On the face of the target considered here, a phenylalanine rises from a β-strand, with a second phenylalanine on a neighbouring loop. Around this aromatic pair lie small and apolar residues, and further off a scatter of acids and a lysine. The target is a type II toxin-antitoxin system toxin of the PemK/MazF family, from Chloroflexota, and the chain shown may be one domain of it. Toxins of this family typically cut RNA.

Target sequence: MVTRNPRLTRGDVWWAELDPPVGRRPVILVSRQSGYRQRDLMLVVPTTRTFRRGAGQIVLGAEEGLRETCFANSETIATLAQSRLLNRAGALSAEKIAALDEALRYALDLD

The binder is a nanobody, a single antibody domain that usually grips with three loops, CDR1 to CDR3.

Starting binder sequence: DVQLVESGGGLVQPGGSLRLSCAASESTISSYTMAWYRQGPGEQRELVAVISSDGRANYADSVKGRFTISRDNAKNMVYLLMSNLRPEDTAVYYCNRNGAGPWGQGTQVTVSS

Numbering runs sequentially along each chain. The two phenylalanines are Phe51 and Phe71 of the target; Glu63, Glu68 and Lys96 are among its charged residues nearby. Every structure and binding effect described below was predicted in silico, none was measured, and whether any design truly binds is unknown. Each design was compared with the template, meaning the best design so far.

The first design carried three replacements: isoleucine in place of Thr33 in CDR1, and lysine in place of Arg56 and isoleucine in place of Asn58, both in CDR2. The starting binder had no trustworthy modelled position on the target, so what the old residues touched cannot be said. Binding-wise, the triple variant was predicted to be improved, and it became the template. In its model, Ile33 lay against the target's Val59 and Thr69, and Ile58 against Phe51, Thr69 and Phe71, while Lys56 made no lasting contact. Apolar side chains probably suited this greasy patch, though the three effects cannot be separated.

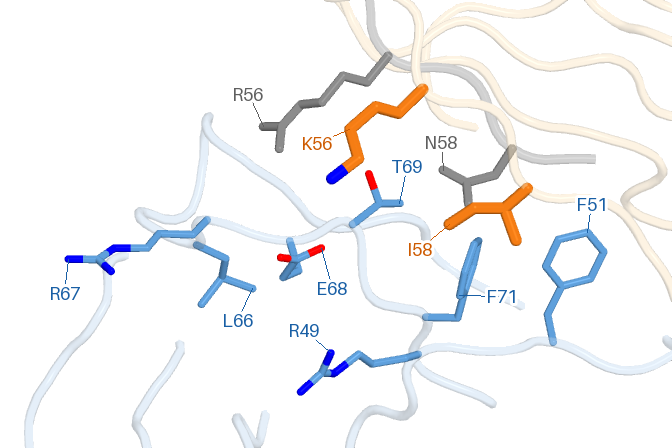
Lysine in place of Arg56 and isoleucine in place of Asn58, near target residues Phe51, Glu68, Thr69 and Phe71; the old side chains are gray, the new ones orange and the target's residues blue. Each close-up shows one of several predicted models, with close polar atoms joined by dashes; some don't hold up in repeat predictions, and the text doesn't count them.

The second design changed CDR3, with aspartate in place of Asn98 and valine in place of Ala100. Asn98 had hydrogen-bonded to the target's Glu63 and rested on Lys96; Ala100 had rested on Glu95. Binding to the target was what the model examined for this variant, and the predicted result was parity with the template, which stayed as it was. Asp98 formed a salt bridge with Lys96 but also sat near Glu63, another acid, so gain and cost may have cancelled. Val100 touched both Glu95 and Lys96.

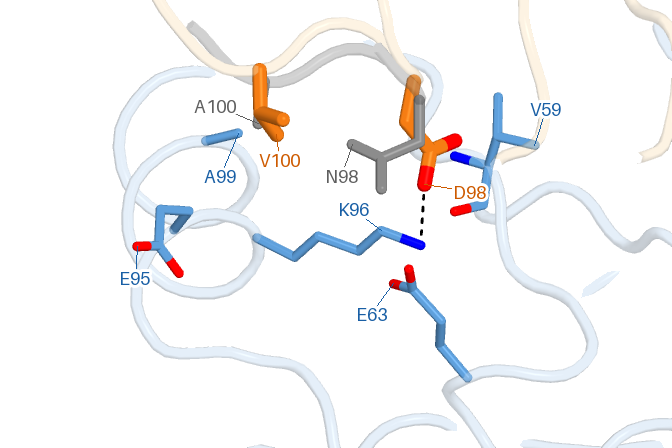
Aspartate in place of Asn98 and valine in place of Ala100, near target residues Glu63, Glu95 and Lys96.

Next came a single replacement in CDR2, tyrosine in place of Lys56, a residue with no lasting contact on the target. Following it, the complex was predicted to be far less stable, and the template was kept. The model no longer placed the binder reliably, so there were no new contacts to read, and the old ones do not explain so large a loss.

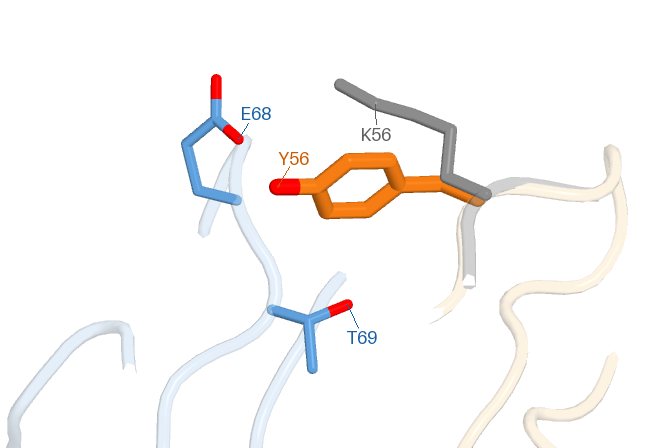
Tyrosine in place of Lys56, laid onto the earlier design's pose, near target residues Glu68 and Thr69.

Another design combined aspartate in place of Thr28 and isoleucine in place of Ser31, both in CDR1, with tyrosine in place of Asn98 in CDR3. Thr28 and Ser31 had held nothing on the target steadily; Asn98 had its hydrogen bond to Glu63 and its contact with Lys96. It was through these three replacements that the binder was modified, and its predicted affinity for the target fell sharply. The template stood. No dependable placement emerged. The bulkier tyrosine may have fitted poorly between Glu63 and Lys96, but the other two changes cannot be cleared.

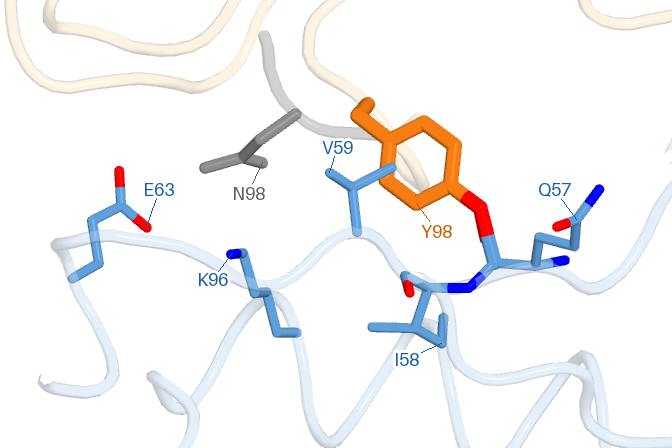
Tyrosine in place of Asn98, near target residues Val59, Glu63 and Lys96.

Attention then returned to CDR2, with aspartate in place of Ile58, the residue lying against Phe51, Thr69 and Phe71. This replacement left the predicted hold of the binder on the target far tighter than the template's, and the design became the new template. Asp58 touched Thr50 and Phe51. Elsewhere, the binder's Leu47 gained a backbone-to-backbone hydrogen bond with Gly54 and Glu46 settled on Ala55, while Glu46 lost a salt bridge with Arg53 and Ala100 its contact with Glu95. These contacts do not clearly explain the size of the gain, since an acid is no obvious partner for an aromatic ring.

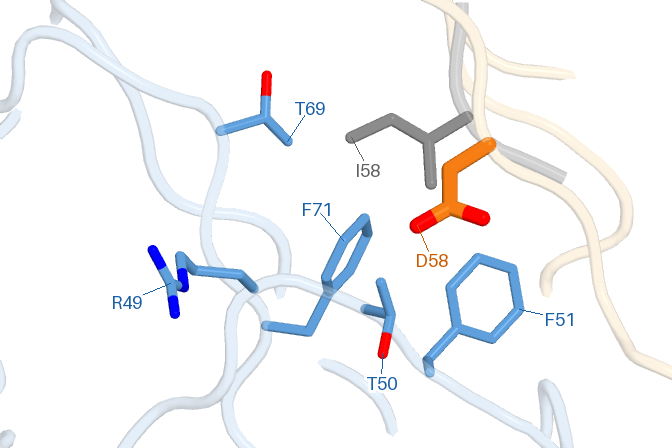
Aspartate in place of Ile58, near target residues Thr50, Phe51, Thr69 and Phe71.

Three CDR2 replacements followed together: proline in place of Ser52, proline in place of Asp58 and arginine in place of Tyr59. Ser52 had grazed Thr69, Asp58 had touched Thr50 and Phe51, and Tyr59 had lightly met Phe51. Binding-wise, the variant was predicted to be severely impaired, and the template was retained. Pro58 rested on Thr69 and Phe71, and Arg59 made a backbone-to-backbone hydrogen bond with Phe51. However, Ile33 lost Thr69, Leu47 lost its packing on Gly54, and Asp61 lost a backbone hydrogen bond with Arg52. Those losses may have contributed, but no one replacement can be blamed.

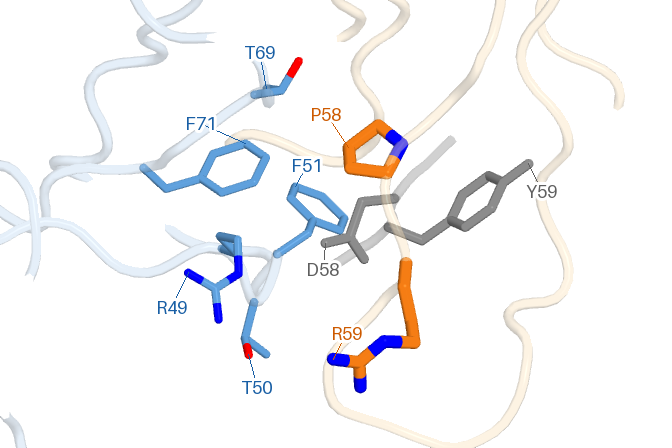
Proline in place of Asp58 and arginine in place of Tyr59, near target residues Thr50, Phe51, Thr69 and Phe71.

Tyrosine in place of Lys56 was then tried again, now with Asp58 beside it in the template. Lys56 still had no lasting contact with the target. Binding to the target was again what was examined, and the predicted result was a large loss relative to the template, which was unchanged. Once more the model gave no reliable placement. The uncharged, bulky aromatic ring seemed unwelcome here whether residue 58 was isoleucine or aspartate, though the contacts do not show why.

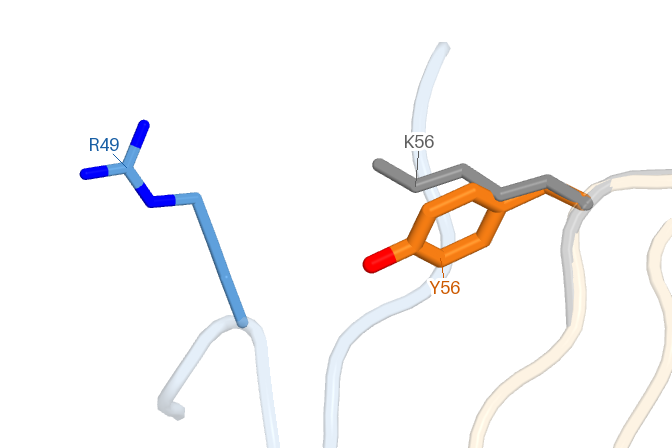
Tyrosine in place of Lys56, laid onto the earlier design's pose, near target residue Arg49.

The following design joined valine in place of Tyr32 and proline in place of Ile33, in CDR1, with asparagine in place of Ser52 in CDR2. Tyr32 had lain against Glu63, Ile33 against Val59 and Thr69, and Ser52 had only grazed Thr69. Following these replacements, the complex was predicted to be less stable, so the template remained. Val32 reached nothing steadily, and Pro33 and Asn52 each brushed Thr69, although Asp58 now met Phe71. The thinner apolar contact at residue 33 is a plausible part of the loss.

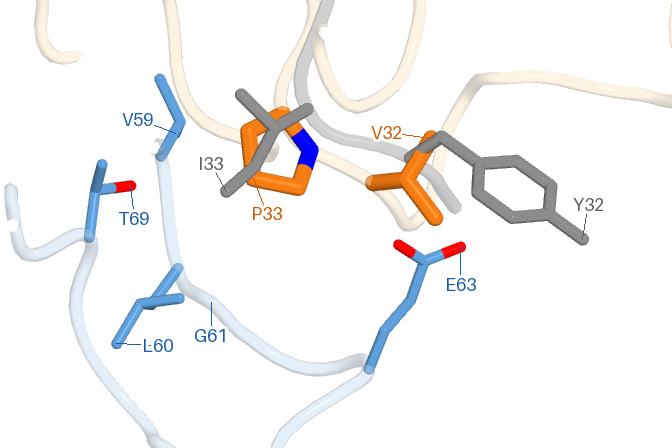
Valine in place of Tyr32 and proline in place of Ile33, near target residues Val59, Glu63 and Thr69.

A further triple variant had isoleucine in place of Val50 and valine in place of Tyr59, in CDR2, and lysine in place of Asn98 in CDR3. Val50 had rested on Phe71, Tyr59 had lightly touched Phe51, and Asn98 had hydrogen-bonded to Glu63 and Lys96. It was through these changes that the binder was modified, and its predicted affinity fell steeply; the template stayed. With no dependable placement, new contacts are unknown. A lysine brought near the target's Lys96 would risk charge repulsion, one possible cause among three changes.

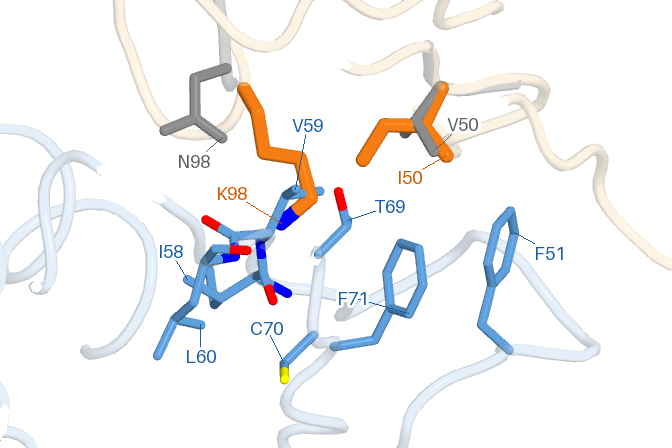
Isoleucine in place of Val50 and lysine in place of Asn98, laid onto the earlier design's pose, near target residues Phe51, Val59, Leu60 and Phe71.

Aspartate in place of Asn98 was next tested alone. Asn98 had its hydrogen bonds to Glu63 and Lys96. The replacement left the predicted hold on the target as it was, and the template was not changed. Asp98 made a salt bridge with Lys96, and its backbone hydrogen-bonded to that residue, but the new charge lay close to Glu63 and Glu64. Attraction and repulsion may again have balanced.

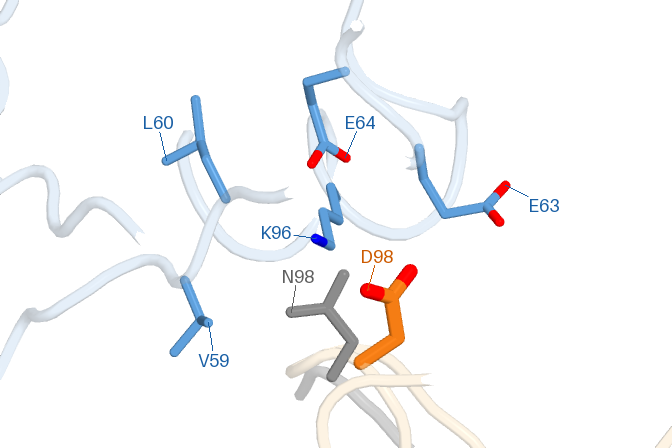
Aspartate in place of Asn98, near target residues Glu63, Glu64 and Lys96.

The same aspartate in place of Asn98 was then paired with proline in place of Asp58, which had touched Thr50 and Phe51. Binding-wise, the double variant was predicted to be improved, and it became the template. Pro58 rested on Phe51 and Phe71; Asp98 kept its backbone hydrogen bond to Lys96 and its uneasy closeness to Glu63. Because the aspartate alone had made little difference, the proline is the likelier source of the gain, unless the two act together. A side chain both compact and apolar may suit the aromatic pair better than bulkier isoleucine or charged aspartate.

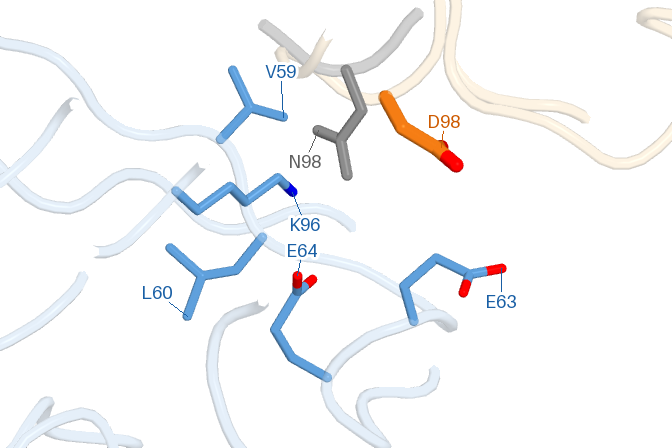
Aspartate in place of Asn98, from the design that also has proline at residue 58, near target residues Glu63, Glu64 and Lys96.

The next design put leucine in place of Lys56, which in this template just grazed Glu68. Binding to the target was examined, and the predicted result was a loss relative to the template, which was kept. Leu56 had no lasting contact. Giving up a positive charge near an acid may be the reason, though the original contact was slight.

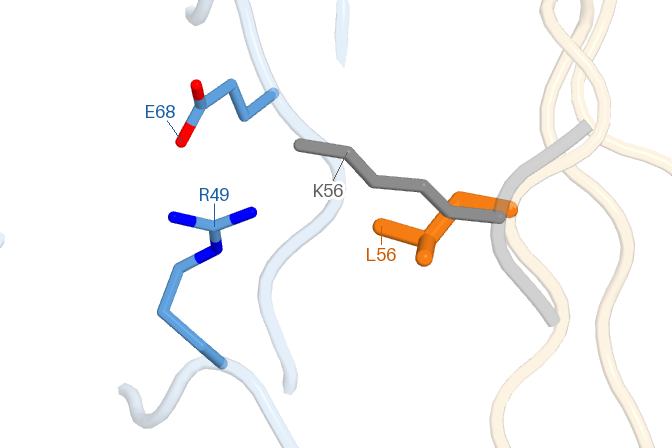
Leucine in place of Lys56, near target residues Arg49 and Glu68.

Then came phenylalanine in place of Tyr32 in CDR1, with tyrosine in place of Asp98 and alanine in place of Gly99 in CDR3. Tyr32 had brushed Glu63, Asp98 had its backbone hydrogen bond to Lys96, and Gly99 had skimmed Val59 and Lys96. Following these replacements, the complex was predicted to be far less stable, and the template held its place. The model found no reliable placement. Added bulk at residues 98 and 99 may have been hard to accommodate, but the changes were not separated.

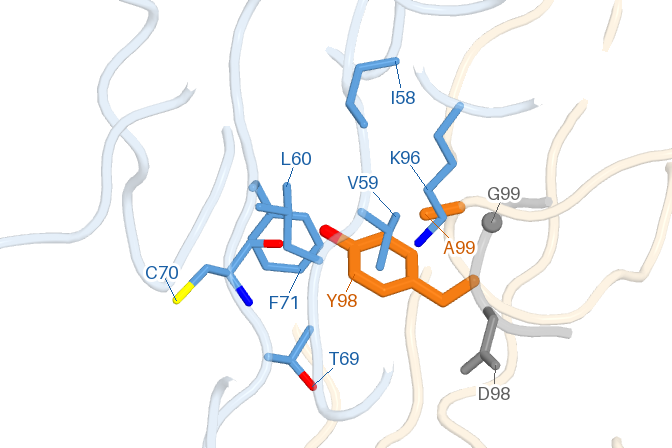
Tyrosine in place of Asp98 and alanine in place of Gly99, laid onto the earlier design's pose, near target residues Val59, Leu60 and Lys96.

Another triple design had asparagine in place of Lys56 and serine in place of Tyr59, in CDR2, and glutamate in place of Asp98 in CDR3. Lys56 had grazed Glu68, Tyr59 had lightly met Phe51, and Asp98 had its backbone bond to Lys96 beside Glu63. It was through these changes that the binder was modified, and its predicted affinity dropped greatly; the template was retained. Glu98 kept the backbone hydrogen bond and added a salt bridge with Lys96, but lay near both Glu63 and Glu64. Asn56 held nothing steadily, and Ser59 still only brushed Phe51. The contacts do not account for so large a fall.

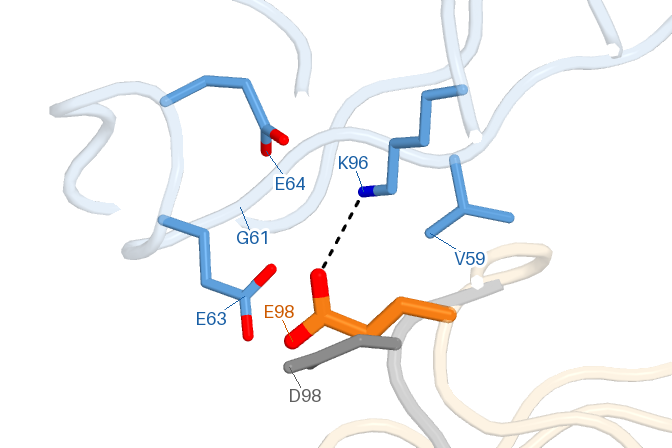
Glutamate in place of Asp98, near target residues Glu63, Glu64 and Lys96.

Isoleucine in place of Val50 was then combined with aspartate in place of Gly99. Val50 had rested on Phe71, and Gly99 had skimmed Val59 and Lys96. The pair left the predicted hold on the target much looser than the template's, which carried on. No trustworthy placement resulted. The space facing Phe71 may be too tight for the larger isoleucine, but the aspartate could equally be at fault.

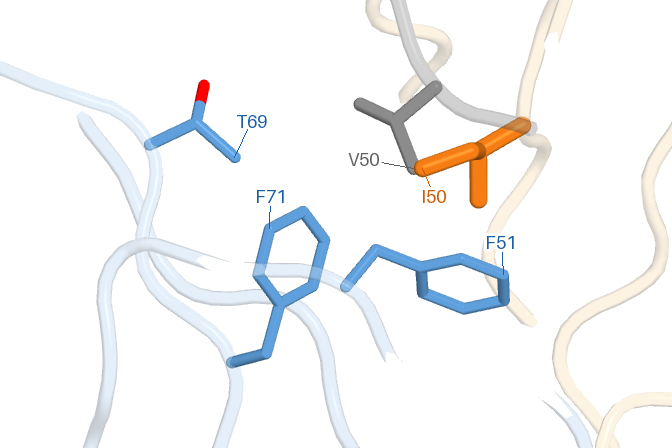
Isoleucine in place of Val50, near target residues Phe51, Thr69 and Phe71.

Aspartate in place of Thr28 in CDR1 was tested alone; Thr28 had no lasting contact with the target. Binding-wise, the variant was predicted to be essentially unchanged, and the template stayed. Asp28 touched nothing steadily either, which fits a position away from the interface.

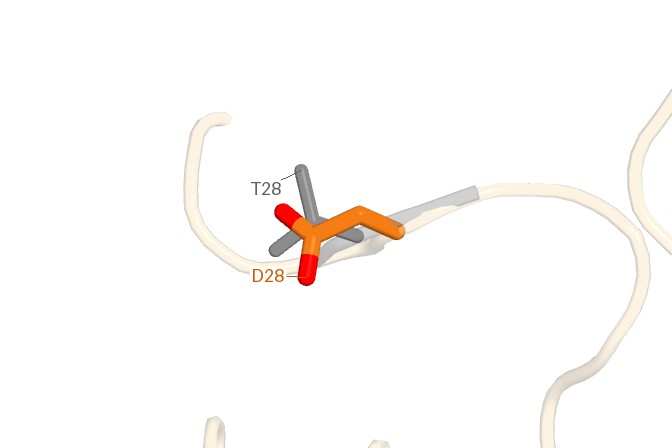
Aspartate in place of Thr28, with no target residue close enough to be drawn.

Finally, asparagine took the place of Val50, the CDR2 residue resting on Phe71. Binding to the target was examined, and the predicted result was a large loss relative to the template, which was kept. The binder could no longer be placed dependably. A polar side chain facing an aromatic ring is a likely cause, and here nothing else had changed.

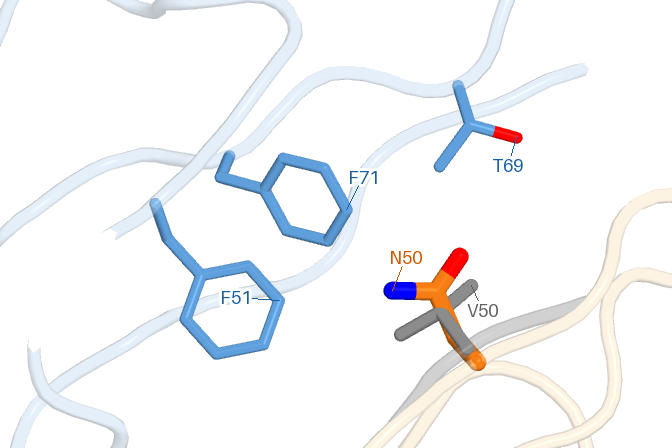
Asparagine in place of Val50, laid onto the earlier design's pose, near target residues Phe51, Thr69 and Phe71.

The best design overall was therefore the one that paired proline at residue 58 with aspartate at residue 98, on top of Ile33 and Lys56. It was predicted to bind far better than the starting binder, with a confidently modelled interface.

Final binder sequence: DVQLVESGGGLVQPGGSLRLSCAASESTISSYIMAWYRQGPGEQRELVAVISSDGKAPYADSVKGRFTISRDNAKNMVYLLMSNLRPEDTAVYYCNRDGAGPWGQGTQVTVSS

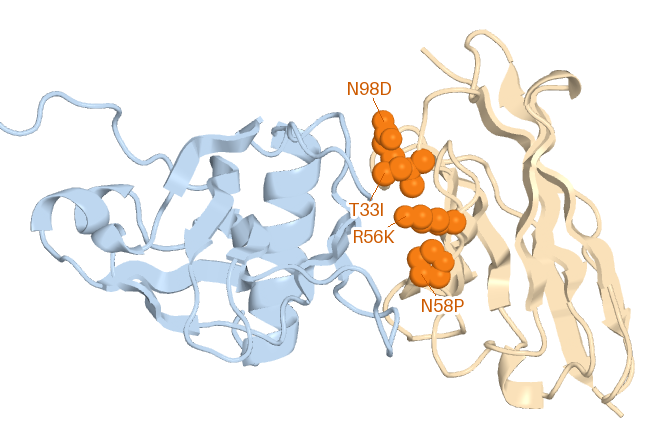
The whole final complex, with the target in pale blue, the binder in pale orange and the side chains that differ from the start as orange spheres.

What the predictions favor is a binder that covers Phe51 and Phe71 with compact, apolar side chains. In the final model, Leu47 of the binder's framework spanned both rings and Val59, and bonded to Gly54 through its backbone; it was never varied, so its importance is inferred from contacts alone. Val50 faced Phe71, and asparagine there was strongly disfavored; isoleucine appeared only in poor combinations, so its own effect is open. At residue 58, proline looked best, ahead of aspartate, with isoleucine behind, though proline also sat in one failed triple. Residue 33 seemed to want an apolar side chain such as isoleucine against Val59 and Thr69, on evidence from combined changes only.

At the edge, lysine at residue 56 was favored over leucine and especially tyrosine, perhaps for its charge near Glu68. Residue 98, between Glu63 and Lys96, accepted asparagine or aspartate about equally; tyrosine, lysine and glutamate there appeared only in losing combinations, so caution is wiser than a firm ban. Gly99 is likewise best left alone until its changes are tested singly. Residue 28 appeared free to vary, at least to aspartate. Above all, the predictions advise against polar groups facing Phe71 and against bulk at the edge of the site.